The target was cytochrome c from Campylobacterota.

Target sequence: MNKIATITMATLLGLATLTTTATAADSINKGQKIFTKKLKGACGFSGVKFAASFKQAEWEAIHKAGKMEEEVKKLCPNLQEWKAKWDTSLYMFGYEYGKDSGNEPAC

Starting minibinder sequence: NNPLSEGSDEREDAFFDALNAFKKALSRGAPAKTVRRLGRDLQRAHRRFYPNDPEATRAYNAKVDAIVREVERAQ

In silico complex, binder last:
Amino acid sequence: MNKIATITMATLLGLATLTTTATAADSINKGQKIFTKKLKGACGFSGVKFAASFKQAEWEAIHKAGKMEEEVKKLCPNLQEWKAKWDTSLYMFGYEYGKDSGNEPAC
Amino acid sequence: NNPLSEGSDEREDAFFDALNAFKKALSRGAPAKTVRRLGRDLQRAHRRFYPNDPEATRAYNAKVDAIVREVERAQ
């Protein structure tokens, strides 16, 4: 448990936290951009509220069940377009800033 | 028109860009001066995304400042 335990401890102390590699950070940022460019108009709310719609565990369960499109369309019933290749990036964005994440953008 | 206005899409994107960069710097153990600079960028982007909300600005600035102080203390 050397690397994983170290990363977990560093996260608590604010050092080299999370395995937030350039790749993971890129996917989170892509998900946020997909939201503002493709979803926000239909949703009528910011990415802050989008991510806060679910806790991290709920985001993960939705993603693992293959229900991202279904659940997002419940939040945003007028969403005009969905591409399956958005799933992972939107999930990573929602998960990172989920309701119980401690990363919440709003105060 | 949103009277509790969050800013434009561009301000939202800029806010999340700054937030992600700050978090990435924290996770990589970046030098304290880099974390401080990114923290200031984040505070500015937050204020622009939530204009005309001085209580939110003060609270968010204090939160970012506390994180930066912790990084400075550790280095």
């Amino acid at each position: 448990m050397n690397k994983i335990a170290t990363i977990t401890m560093a996260t608590l102390l604010g050092l080299a936290t999370l395995t937030t590699t350039a790749t993971a950070a890129d996917s989170i940022n892509k998900g946020q951009k997909i939201f503002t460019k493709k979803l926000k108009g239909a949703c009528g709310f910011s990415g802050v509220k989008f991510a806060a719609s679910f806790k991290q565990a709920e985001w993960e369960a939705i993603h693992k069940a293959g229900k991202m499109e279904e659940e997002v369309k419940k939040l945003c019933p007028n969403l005009q377009e969905w591409k399956a290749k958005w799933d992972t990036s939107l999930y990573m964005f929602g998960y990172e800033y989920g309701k119980d994440s401690g990363n919440e953008p709003a105060c | 028109n949103n009277p509790l206005s969050e800013g434009s899409d561009e301000r939202e994107d800029a806010f999340f860009d700054a937030l992600n960069a700050f978090k990435k710097a924290l996770s990589r153990g970046a030098p304290a001066k880099t974390v401080r600079r990114l923290g200031r960028d984040l505070q500015r982007a937050h204020r622009r995304f939530y204009p005309n909300d001085p209580e939110a600005t003060r609270a968010y600035n204090a939160k970012v400042d506390a994180i930066v102080r912790e990084v400075e203390r550790a280095q």

None of these binders was made or assayed, and all structures and binding effects are computed predictions.

The first variant, D13H, altered helix 1 of the binder, where D13 hydrogen-bonded to target Q32 and T36, lay against K33 and T36, and formed a salt bridge with K37. The mutation pushed predicted binding sharply downward, and the starting design remained the current lead. The variant could not be placed reliably on the target. Histidine is bulkier than aspartate and mostly neutral, so it probably fitted poorly into this polar, lysine-flanked site.

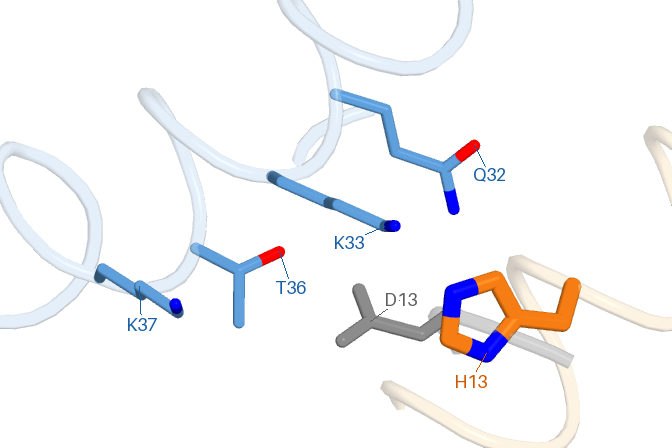
D13H is shown with target Q32, K33, T36 and K37, with the old side chain in gray, the new one in orange and target residues in blue. The close-ups each come from a single predicted structure, whose polar contacts are dashed; only those that persist from model to model count as bonds in the text.

E12L changed the adjacent glutamate, which contacted target T36 and S46, paired with K40 and hydrogen-bonded to the backbone of G47. On this prediction, E12L would make binding much weaker. No dependable model of the complex emerged, plausibly because leucine can form neither the salt bridge nor the hydrogen bond.

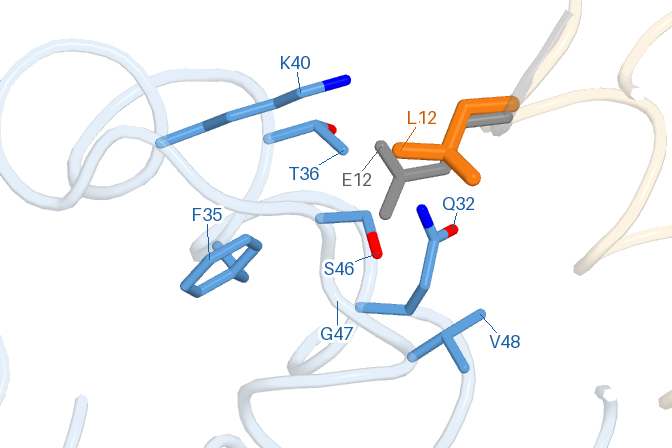
E12L is shown with nearby target residues, including T36, K40, S46 and G47.

D9L replaced a helix 1 aspartate that rested against target K40 and formed a salt bridge with it. The variant was predicted to underperform the current lead by a wide margin. Its position on the target was uncertain, but leucine would likely have deprived the lysine of a polar partner.

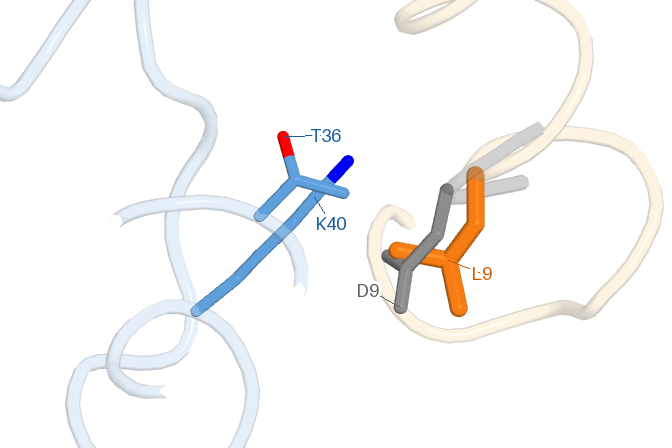
D9L is shown beside target T36 and K40.

D13E added a methylene group to the aspartate that engaged target Q32, K33, T36 and K37. The mutation pushed modelled binding downward. The glutamate only grazed those residues, and although binder S8 and D9 gained contacts with target K40 and T36, respectively, binder E12 and K23 lost their packing against target T36 and Y97. Since the charge was unchanged, the site appeared to be sensitive to side-chain length.

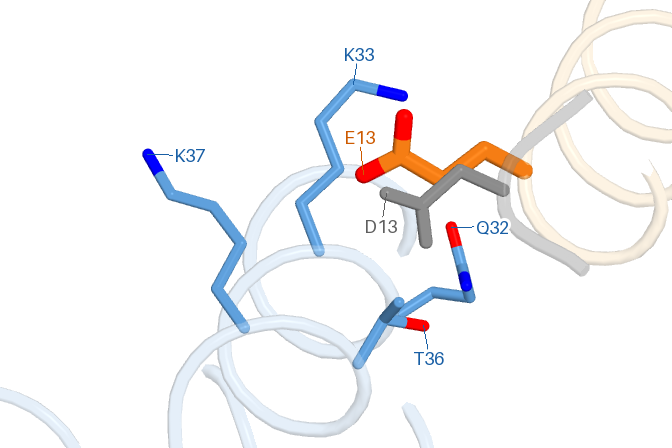
D13E is shown with target Q32, K33, T36 and K37.

Y50F removed the hydroxyl from a binder loop tyrosine that made only marginal contact with target V48. On this prediction, Y50F would make binding stronger, and the variant became the current lead. The binder shifted, F50 settled against target P105, A106 and C107, and binder S8 gained a hydrogen bond to target K40. Without a hydroxyl needing water or a polar partner, the ring probably sat more easily against this largely nonpolar end of the target chain.

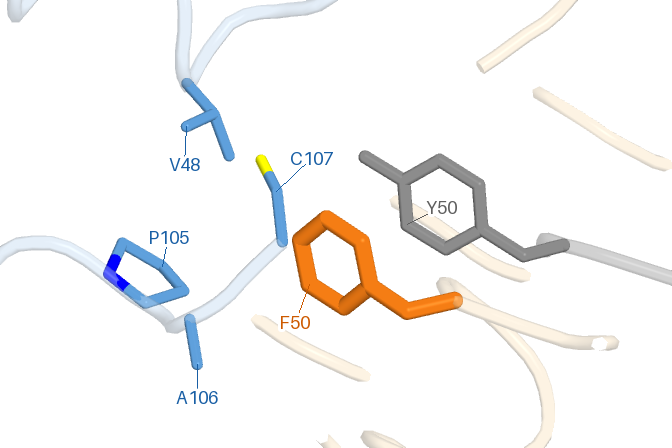
Y50F is shown with target V48, P105, A106 and C107.

D53P, made on the Y50F background, changed a binder loop residue that had no persistent contact with the target. In predicted binding the variant roughly matched the current lead, and it was not kept. The proline also stayed out of steady contact, which may explain the tolerance. New packing elsewhere, including binder L26 against target L18 and binder F50 against target V48, brought no clear benefit.

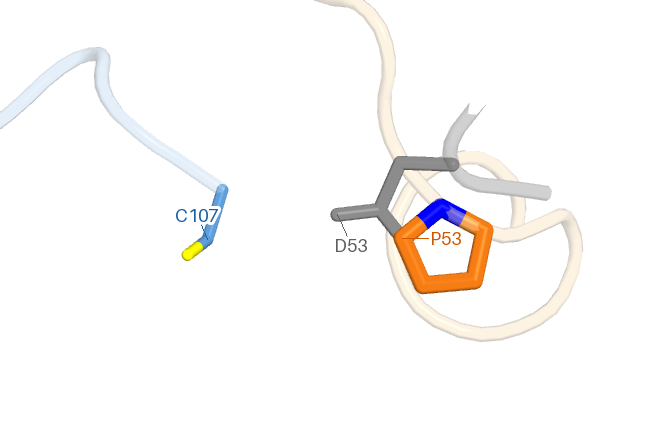
D53P is shown with target C107.

E12S put a small polar residue in place of the helix 1 glutamate that reached target T36, K40, S46 and G47. The mutation drove predicted binding steeply downward. No reliable bound arrangement was found. Serine can form hydrogen bonds, but it is uncharged and was probably too short to link target K40 with the G47 backbone.

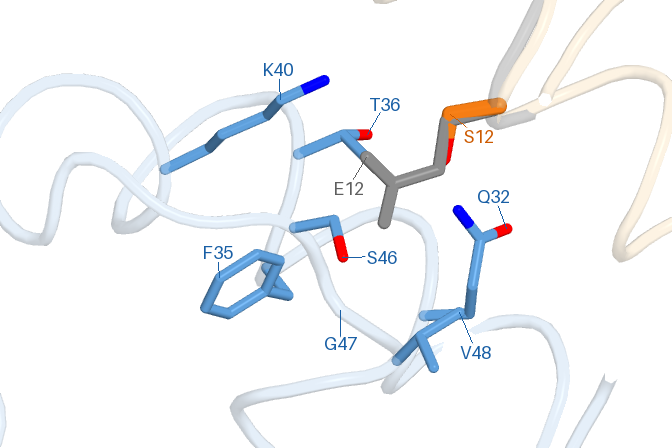
E12S is shown with target residues including T36, K40, S46 and G47.

D17L exchanged a helix 1 aspartate that formed a salt bridge with target K33. On this prediction, D17L would make binding far weaker. The complex was too uncertain for new contacts to be assigned. A likely cause was the loss of the charge pair, which would leave a hydrophobic side chain facing the lysine.

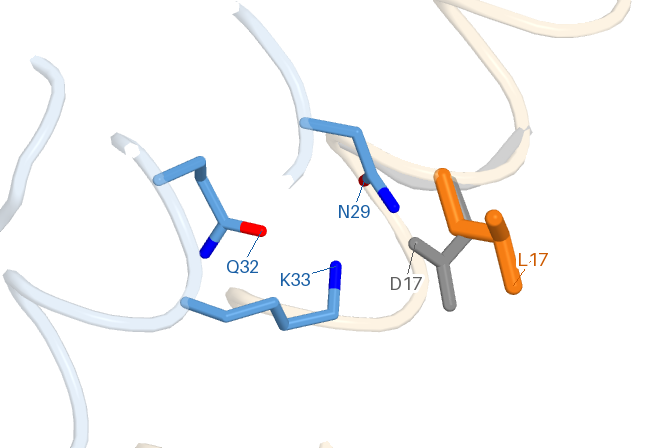
D17L is shown with target N29, Q32 and K33.

E12T substituted threonine for the binder glutamate that bridged target K40 and the G47 backbone. Set against the current lead, the variant fell far short in computed binding. It had no well-defined placement on the target. Like serine, threonine lacks the reach and charge of glutamate, which suggested that a hydroxyl could not stand in for the carboxylate.

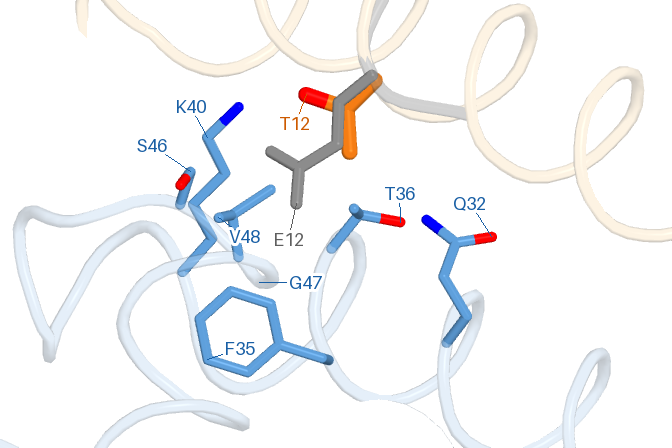
E12T is shown among target residues including T36, K40, S46 and G47.

S8E changed the loop serine just before binder helix 1, which hydrogen-bonded to target K40 in the current lead. The mutation moved predicted binding downward. The glutamate scarcely reached K40 and the binder shifted, gaining contacts that included a salt bridge from its K24 to target D26. However, binder E12, N20 and F50 lost contacts with target T36, Y97 and C107, respectively. The longer side chain seemed to have the wrong geometry for the lysine despite its complementary charge.

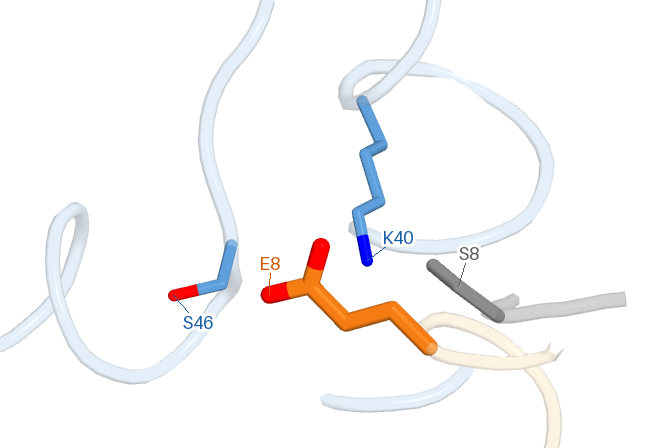
S8E is shown beside target K40 and S46.

E12P introduced proline into helix 1, at the glutamate that lay against target T36 and S46 and bonded to K40 and G47. On this prediction, E12P would make binding much weaker. No trustworthy bound structure was obtained. Proline may have distorted the helix, but leucine, serine and threonine had fared similarly, so loss of the carboxylate was the simplest shared explanation.

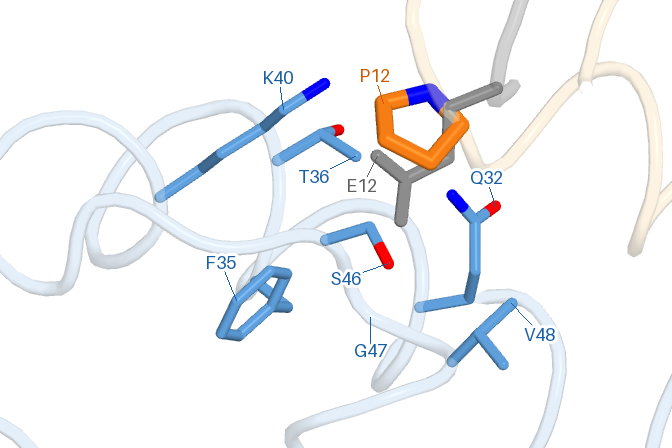
E12P is shown with surrounding target residues, including T36, K40, S46 and G47.

D13Y replaced the helix 1 aspartate that, in the current lead, hydrogen-bonded to target Q32 and T36 and leaned on K33 and T36. The variant was predicted to trail the current lead by a large margin. Tyrosine retained the packing but lost the hydrogen bonds, and the binder shifted, with its D9 meeting target T36 and its I67 leaving target L13. Together with D13H and D13E, this suggested that the site suited a short carboxylate better than a larger side chain.

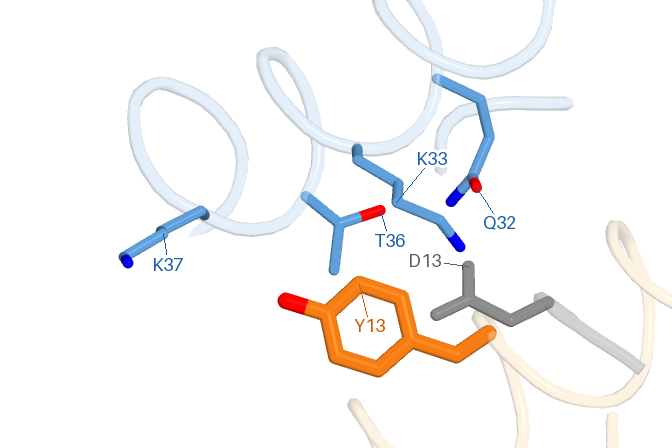
D13Y is shown with target Q32, K33, T36 and K37.

K23D reversed the charge of a helix 1 lysine that touched target L15, formed a salt bridge with E96 and hydrogen-bonded to N103. The mutation pushed computed binding far downward. The variant's placement could not be established. Aspartate would probably be repelled by target E96, and it lacks the long aliphatic stem that lysine offers for packing.

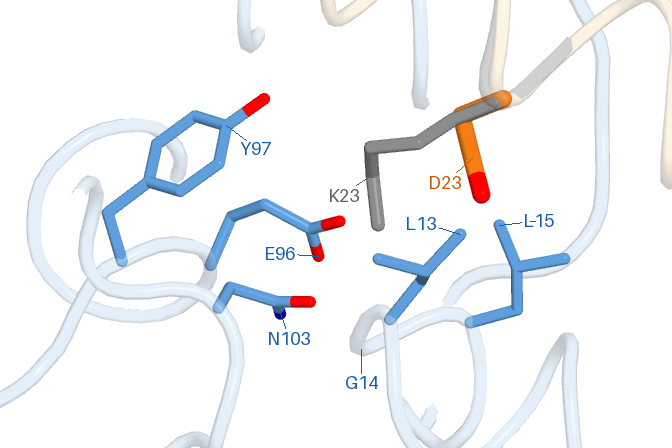
K23D is shown with target residues including L15, E96, Y97 and N103.

F16Y added a hydroxyl to the helix 1 phenylalanine nestled among target Q32, G47, V48, F93 and Y97. On this prediction, F16Y would weaken binding greatly. No convincing complex was modelled. The largely hydrophobic pocket may have offered neither room nor a hydrogen-bonding partner for the hydroxyl.

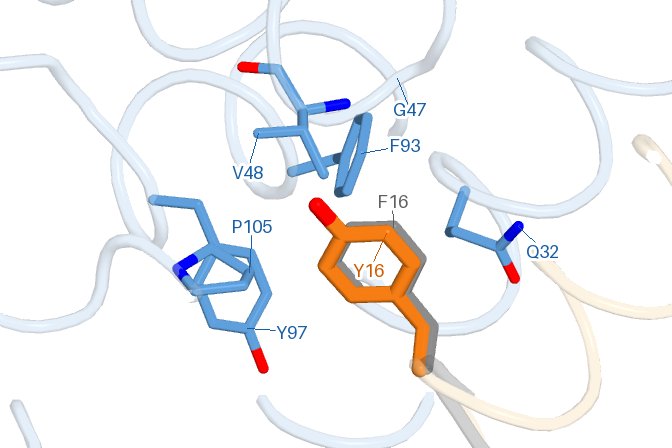
F16Y is shown with target Q32, G47, V48, F93, Y97 and P105.

D9T placed threonine at the helix 1 aspartate that formed a salt bridge with target K40. The variant was predicted to outperform the current lead by a wide margin and replaced it, carrying Y50F+D9T forward. T9 hydrogen-bonded to target K40 and packed against T36, while binder L4 gained contact with target G44 and binder S8 gave up its hydrogen bond to target K40. Threonine probably suited the site because it combined a methyl group for packing with a polar partner for the lysine, which leucine had lacked.

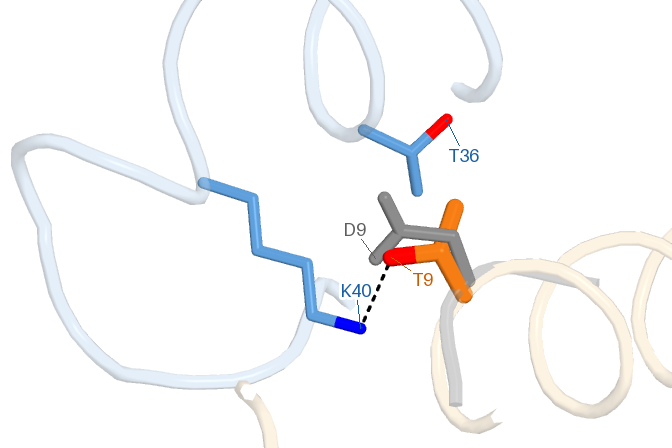
D9T is shown beside target T36 and K40.

F49L altered a phenylalanine in binder helix 2 that rested on target V48. The mutation sent predicted binding sharply downward. The variant had no reliable position on the target. Leucine is also hydrophobic, so the size and flat shape of the ring may have mattered, either for covering V48 or for supporting the binder's own fold.

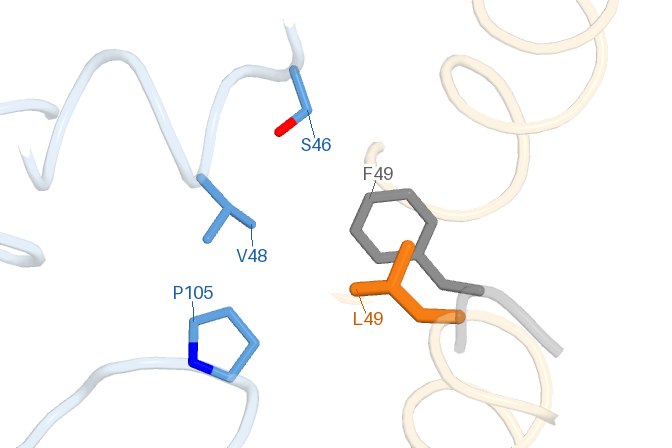
F49L is shown with target S46, V48 and P105.

R11E reversed the charge of a helix 1 arginine that made no lasting contact with the target. On this prediction, R11E would make binding stronger, and it was added to the current lead. E11 likewise made no steady contact. Elsewhere, binder E6 and D17 gained hydrogen bonds to target S46 and N29, respectively, and binder F16 reached target P105, while binder P3 and L4 lost contacts around target K40 and F45. Direct contacts at position 11 did not explain the gain, although a more negative helix may have better complemented the lysine-rich target surface.

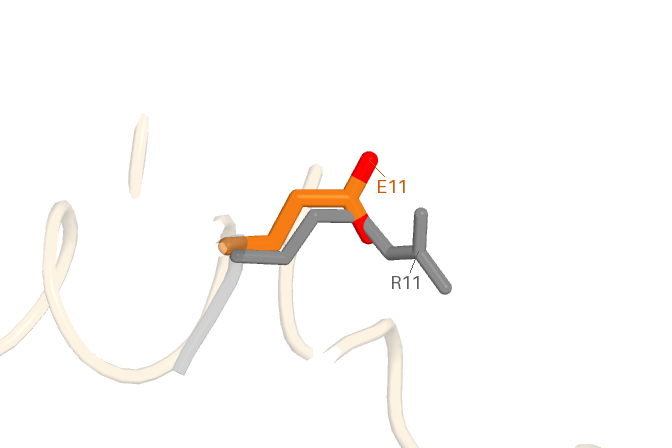
R11E is shown on the binder, with no target residue close enough to be drawn.

The best design overall was D9T+R11E+Y50F, which had a confidently modelled interface and far better predicted binding than the starting design.

Final sequence: NNPLSEGSTEEEDAFFDALNAFKKALSRGAPAKTVRRLGRDLQRAHRRFFPNDPEATRAYNAKVDAIVREVERAQ

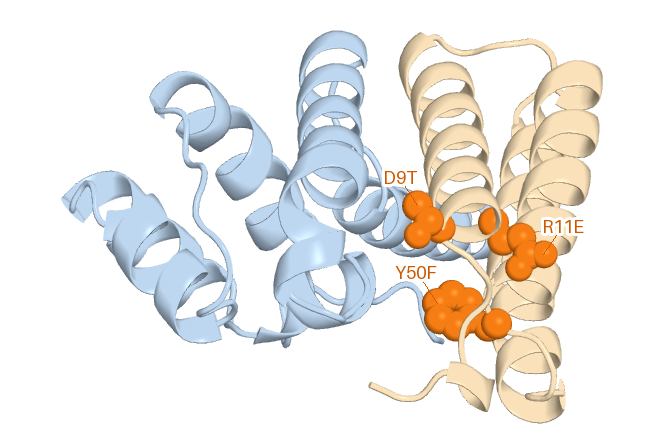
The whole final complex is shown with the target in pale blue, the binder in pale orange and the side chains changed by D9T+R11E+Y50F as orange spheres.

Taken together, the predictions favored a binder whose helix 1 presented polar and acidic side chains of the right length to the target's lysines. These were glutamate at binder position 12 for target K40 and the G47 backbone, aspartate at 13 for target Q32 and T36, and aspartate at 17 for target K33 and N29. At binder position 9, threonine was preferred to aspartate, apparently because it could both pack and hydrogen-bond. Glutamate was favored over arginine at the non-contacting position 11, whereas position 23, facing target E96, favored lysine over aspartate.

The predictions also favored phenylalanine at binder positions 16, 49 and 50, with F16 in the pocket lined by target V48, F93 and Y97, F49 on target V48, and F50 against target V48, P105 and A106. They argued against tyrosine at binder positions 16 and 50, leucine at 9, 17 and 49, loss of the carboxylate at 12, and larger side chains at 13. Glutamate at binder position 8 or 13 also lowered predicted binding, suggesting that an acid next to a target lysine helped only when its geometry fitted.